Q: The target is the tRNA methyltransferase ALKBH8: MDSNHQSNYKLNKTEKKFLRKQIKARHTLLRHEGIETVSYATQSLVVANGGLGNSVSRSQLLPALEKCGLVDALLMPPNKPYSFVRYRTADEAKKAYITLNGKEIVDDLGQKIILYLNFVEKVGASGLTSRPHGSRRNYFF

The starting nanobody, numbered sequentially, is: QVQLVESGGGLVQAGGSLRLSCAASGSISNFYSMGWYRQAPGKQRELVAAIYSGRPPKYADSVKGRFTLSRDNAKNTVYLQMNSLKPEDTAVYYCNVLLQIRYWGQGTQVTVSS

Backbone model:
Amino acid sequence: MDSNHQSNYKLNKTEKKFLRKQIKARHTLLRHEGIETVSYATQSLVVANGGLGNSVSRSQLLPALEKCGLVDALLMPPNKPYSFVRYRTADEAKKAYITLNGKEIVDDLGQKIILYLNFVEKVGASGLTSRPHGSRRNYFF
Amino acid sequence: QVQLVESGGGLVQAGGSLRLSCAASGSISNFYSMGWYRQAPGKQRELVAAIYSGRPPKYADSVKGRFTLSRDNAKNTVYLQMNSLKPEDTAVYYCNVLLQIRYWGQGTQVTVSS
């Protein structure tokens, strides 16, 4: 039996466009916050939609992250919709990316969370002045 | 700034039991998690059991039903009761606390002979 067979991306044109816009909005938020992401695997990730300012608690986030590897550090800044995580190895961070990015997870209280992960070189925001995400109201998923 | 001291490791026959203890010095009131990892020779350190602030303990699938994590807040101590031990449980067991960064104890050896 082919247990891994599925047509997982039968997205129509409108759905693909919407997904691309969501991705762009998240990258715009990160750039506005002075968070530089990289396209290669590192030990560290920014976890968008996984912050205290998006009503994601430490007790919801940490167990999901620890299923992917040993977490050396977790920084959840107050009132921000993102967090930073550092794993012991880049391979563990890559597993976290593959396992969690854009996927619905259910915590042990039955609450559903969708996290978006991007690699960073350092845990923490740059020294840039923090501003609200845009002058327009942009909802971070 | 936080020091963790494990005790209770040792040699035990398969099917036996051990109780590990971890005493914390310093403030851990704002912990994100505390509990135990283990590392067997040639393998990566893996989560065994953790208490996340405000939640019941969680366990690795390989130890569920056999291990029990508990805490004595008055003594600032966490315990791991290990029952029905198997040779594959042989490892160094590390107490740990995650505040923003993870602090580790020195480790205590658990050896399970067949």
């Amino acid at each position: 039996m082919d247990s891994n067979h599925q047509s997982n991306y039968k997205l129509n044109k409108t759905e693909k466009k919407f997904l691309r816009k969501q991705i762009k909005a998240r990258h715009t938020l990160l750039r506005h916050e002075g968070i530089e992401t990289v396209s290669y695997a590192t030990q560290s990730l920014v976890v968008a939609n996984g912050g205290l300012g998006n009503s994601v608690s430490r007790s919801q986030l940490l167990p999901a992250l620890e299923k992917c590897g040993l977490v050396d550090a977790l920084l959840m800044p107050p009132n921000k919709p993102y967090s930073f995580v550092r794993y012991r190895t880049a391979d563990e961070a890559k597993k976290a990316y593959i396992t969690l990015n854009g996927k619905e997870i259910v915590d042990d209280l039955g609450q559903k969370i969708i996290l978006y992960l991007n690699f960073v070189e350092k845990v923490g925001a740059s020294g840039l002045t923090s501003r609200p995400h845009g002058s327009r109201r942009n909802y971070f998923f | 700034q936080v020091q963790l001291v494990e005790s209770g490791g040792g040699l035990v026959q398969a099917g036996g039991s051990l109780r590990l203890s971890c005493a914390a010095s310093g403030s851990i009131s704002n912990f994100y998690s505390m509990g135990w990892y283990r590392q067997a020779p040639g393998k990566q350190r893996e989560l065994v059991a953790a208490i996340y602030s405000g939640r019941p303990p969680k366990y690795a699938d390989s130890v569920k039903g056999r291990f029990t994590l508990s805490r004595d807040n008055a003594k600032n101590t966490v315990y791991l009761q290990m029952n029905s031990l198997k040779p594959e449980d042989t490892a160094v067991y590390y107490c740990n606390v995650l505040l923003q960064i993870r602090y580790w104890g020195q480790g205590t050896q658990v050896t399970v002979s067949s």

A: All structures and outcomes here come from computational prediction, not from measurement.

Q: What do the binder mutations Y32Q in CDR1 and S53K and K58E in CDR2 do together?

A: They are predicted to boost binding. Like the tyrosine, Q32 hydrogen-bonds to target R58 and rests against it and L74, but it adds a hydrogen bond to the L74 backbone. K53 only grazes target S59, and E58 gives up the lysine's salt bridge to target D108. The new backbone bond may outweigh that loss, though no mutation is isolated. This variant becomes the parent.

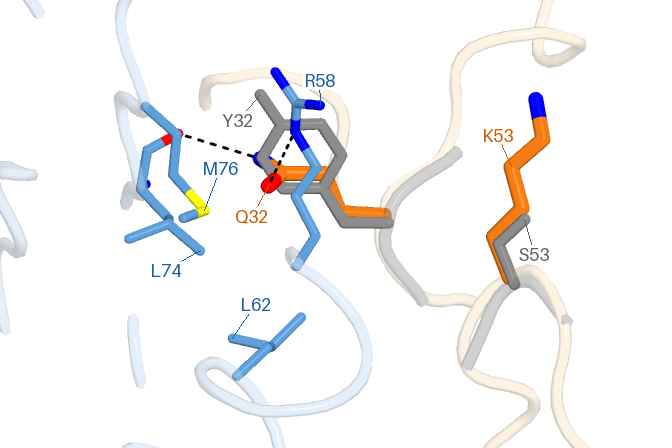
Y32Q and S53K near target R58 and L74, with old side chains gray, new ones orange and target residues blue. Dashes in these pictures mark polar contacts in a single prediction; a bond that most other predictions lack is treated as absent in the text.

Q: What about Q32R in that parent?

A: Predicted affinity falls. Arginine keeps the bond to the target's L74 backbone but loses the packing on L74 and the hydrogen bond to R58. It also puts a positive charge beside R58, which probably repels it. Q32 stays.

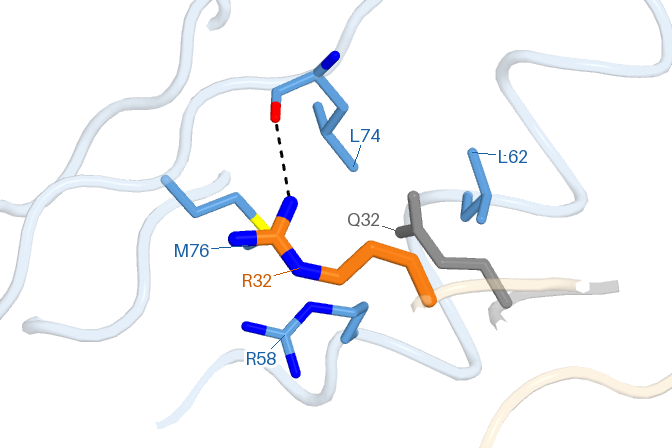
Q32R beside target R58 and L74.

Q: And Y52W, in CDR2?

A: The modelled interaction gets weaker. Tryptophan, like tyrosine, lies against L62, P63 and E66 on the target's helix and hydrogen-bonds to E66. Binder Y37 loses its own bond to E66, but the contacts offer no clear explanation. Y52 is kept.

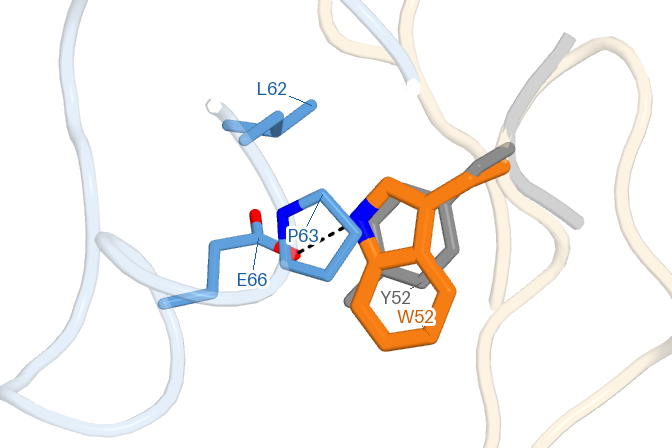
Y52W against target L62, P63 and E66.

Q: How does R55L in CDR2 fare with L99M in CDR3?

A: Predicted binding is improved. Leucine still leans on target S59, without arginine's hydrogen bond to its backbone, and residue 99 just brushes target L74 either way. Binder Y37's bond to target E66 disappears here too, so the contacts don't account for the gain. Both mutations enter the parent.

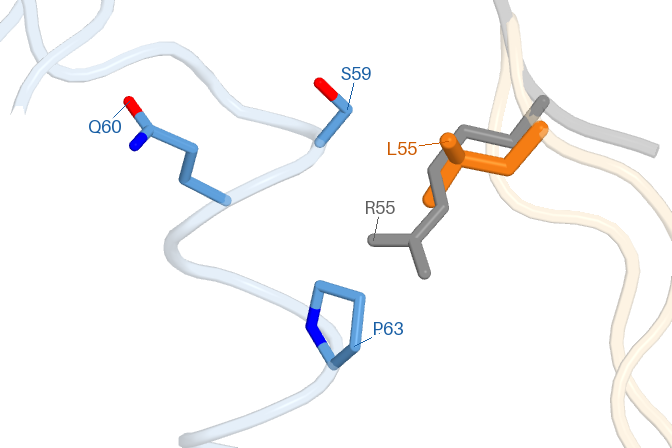
R55L near target S59 and P63.

Q: What happens with E58T in the binder's CDR2?

A: Predicted binding is unchanged. Glutamate scarcely reaches target P63 and K67, and threonine makes no lasting contact, so this position seems peripheral. Binder Y37 regains its bond to target E66 without evident benefit. The parent keeps E58.

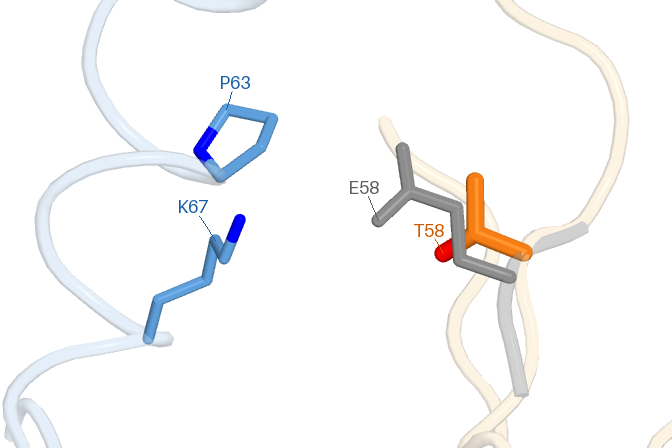
E58T near target P63 and K67.

Q: Suppose S33K in CDR1 is combined with Y52R and L55K?

A: That is predicted to diminish binding sharply. K33 and R52 both form salt bridges to target E66, but residue 52 stops packing on L62 and E66, residue 55 leaves S59, and binder Q32 loses its hydrogen bond to target R58. Charge pairing apparently cannot replace that close fit. None is adopted.

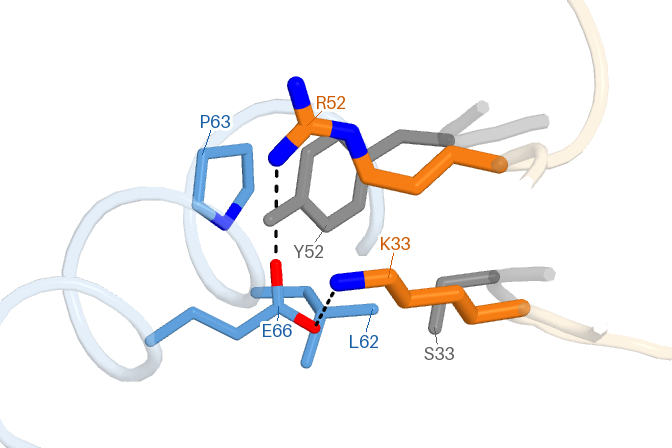
Y52R and S33K around target L62, P63 and E66.

Q: What about S33Q and Y52T, with L98A in CDR3?

A: Predicted affinity falls steeply, and the binder cannot be placed reliably, so its new contacts are unknown. In the parent, S33 hardly meets the target, while Y52 and L98 both press on target L62. Shrinking both plausibly strips away hydrophobic packing. The parent stands.

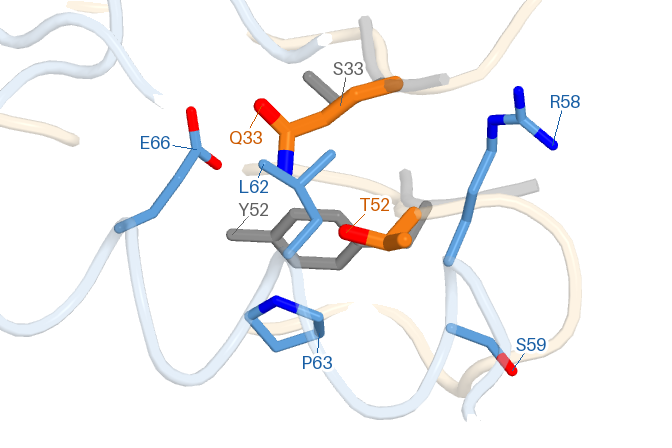
Y52T and S33Q near target L62 and E66, with the variant laid onto the parent's pose.

Q: And S33A, K53I and L98F together?

A: They are predicted to be very harmful. A33 and I53 make only glancing contact. F98 extends beyond target L62 to V71, A73 and L74, while binder Q32 loses its hydrogen bonds to target R58 and L74 and turns to S59. The bulky ring may displace Q32, although the other mutations could contribute. All are dropped.

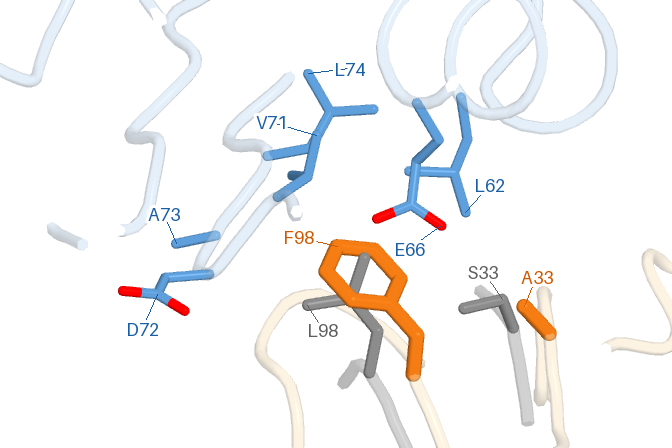
L98F and S33A near target L62, V71, A73 and L74.

Q: What comes of Q32K with S33A and M99L?

A: The modelled interaction gets much weaker. Lysine packs on target R58 and L74 but makes neither of glutamine's hydrogen bonds, while residues 33 and 99 remain marginal. Losing those bonds is the likeliest cause, though it is not isolated. The parent is retained.

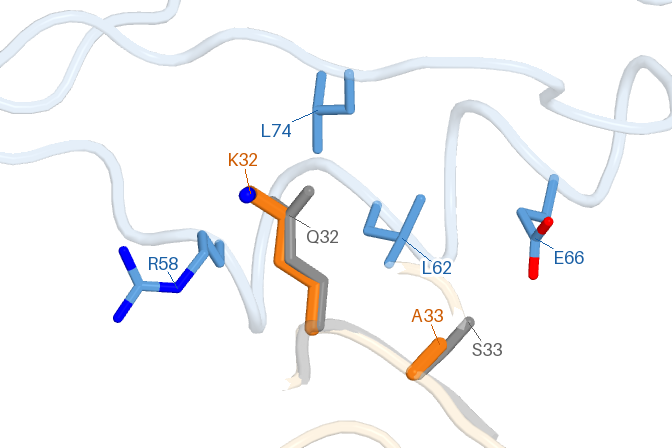
Q32K and S33A near target R58, L62 and L74.

Q: How about Y52W with L98R and I101D, both in CDR3?

A: Predicted binding is greatly reduced, and no trustworthy pose emerges. Y52W was already unfavorable alone. The others put charges where L98 meets target L62 and where I101 skims target D72, A73 and R86, and either might add to the damage. Nothing carries forward.

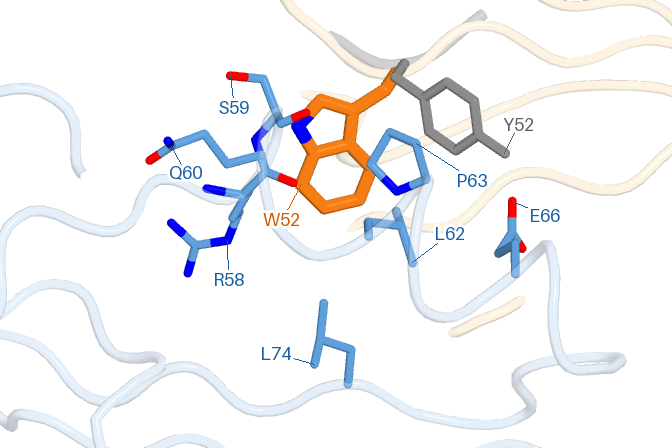
Y52W near target L62, P63 and E66, with the variant laid onto the parent's pose.

Q: And L98R alone?

A: Predicted affinity falls drastically, again with no dependable placement. Leucine sits against hydrophobic target L62, where burying a long, charged side chain would probably be costly. This mutation suffices to disrupt the modelled complex, so L98 stays.

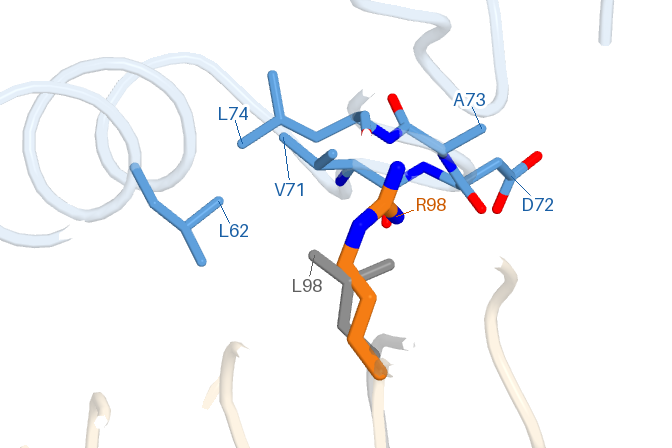
L98R near target L62 and L74, with the variant laid onto the parent's pose.

Q: What does L55G do?

A: It is predicted to be helpful. Glycine gives up leucine's packing on target S59, but binder Y52 now reaches S59, and binder K53 settles against target R58 despite their like charges. Glycine's backbone freedom may let CDR2 sit more snugly on the helix. This variant is the new parent.

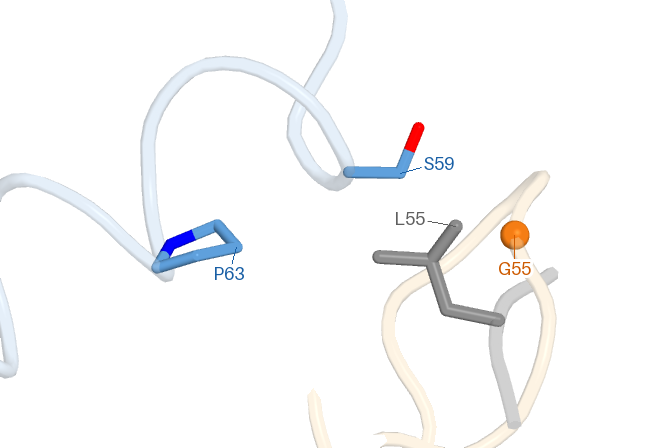
L55G near target S59 and P63.

Q: What if G55L is paired with L98F?

A: Predicted binding is severely reduced. L55 now rests on target P63, and F98 adds V71 and L74 to leucine's contacts with target L62 and A73. Binder Q32 loses both hydrogen bonds and its packing on L74. Undoing the glycine presumably costs something, but Q32 is dislodged in both F98 variants, which suggests crowding by the ring. Neither mutation is kept.

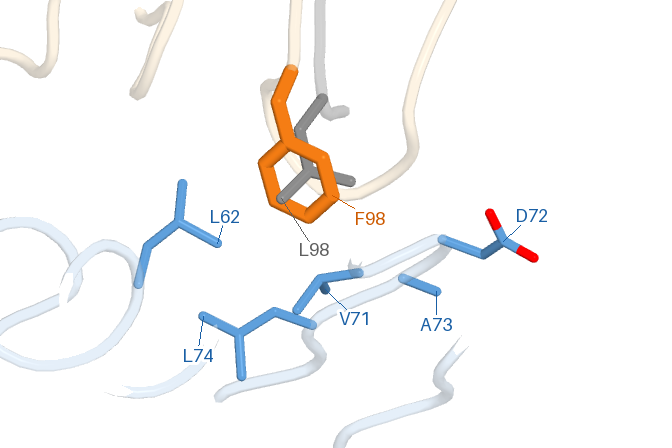
L98F among target L62, V71, A73 and L74.

Q: How does Y52V fare?

A: The modelled interaction gets far weaker. Valine touches target R58, S59 and L62, but loses tyrosine's packing on P63 and E66 and its hydrogen bond to E66. Binder K53 also leaves target R58. Valine seems too short to span the helix face, and it has no hydroxyl. Y52 remains.

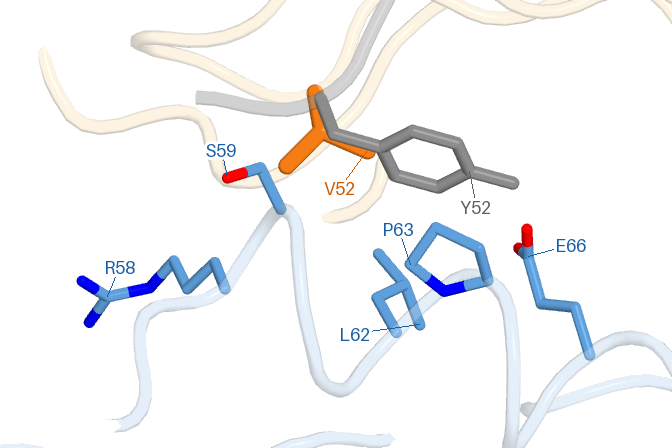
Y52V beside target S59, L62, P63 and E66.

Q: And G55S?

A: It is predicted to diminish binding strongly. Serine, like glycine, only brushes target S59, yet binder K53 comes away from target R58. The loop may need a backbone shape that favors glycine, but the contacts don't explain so large a loss. G55 stays.

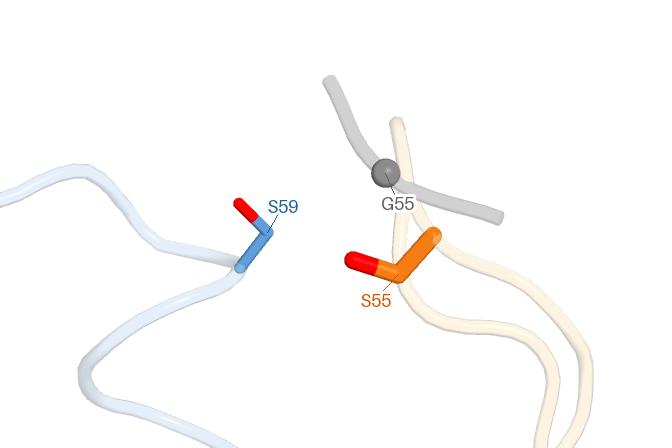
G55S beside target S59.

Q: Which design is best overall?

A: The L55G variant, which carries Y32Q, S53K, R55G, K58E and L99M relative to the start. Its predicted binding is greatly improved, and its interface is modelled with confidence: QVQLVESGGGLVQAGGSLRLSCAASGSISNFQSMGWYRQAPGKQRELVAAIYKGGPPEYADSVKGRFTLSRDNAKNTVYLQMNSLKPEDTAVYYCNVLMQIRYWGQGTQVTVSS

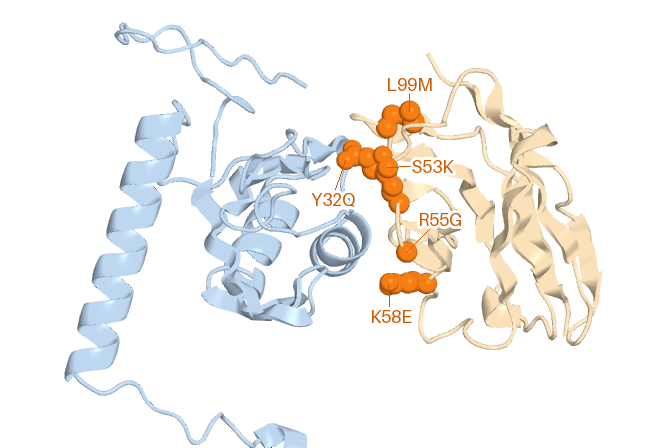
The final complex, with the target pale blue, the binder pale orange and side chains that differ from the start as orange spheres.

Q: What does this target want from a binder?

A: The predictions favor a close fit across the target's helix, from R58 to E66, and its neighboring strand. Binder position 32 suits a neutral glutamine that hydrogen-bonds to target R58 and the L74 backbone. Position 52 suits tyrosine, which covers the helix and bonds to target E66. Position 98 suits leucine, a medium-sized hydrophobic side chain against target L62 and A73, and position 55 does best as glycine.

Other binder contacts persist but were never varied: Q100 and R102 pair their backbones with target L74 and D72, R102 forms a salt bridge to E66, and framework Y37 and W104 rest on L70.

The predictions argue against a positive charge at binder position 32, tryptophan or valine at 52, arginine and probably phenylalanine at 98, serine at 55, and trading snug packing for extra salt bridges.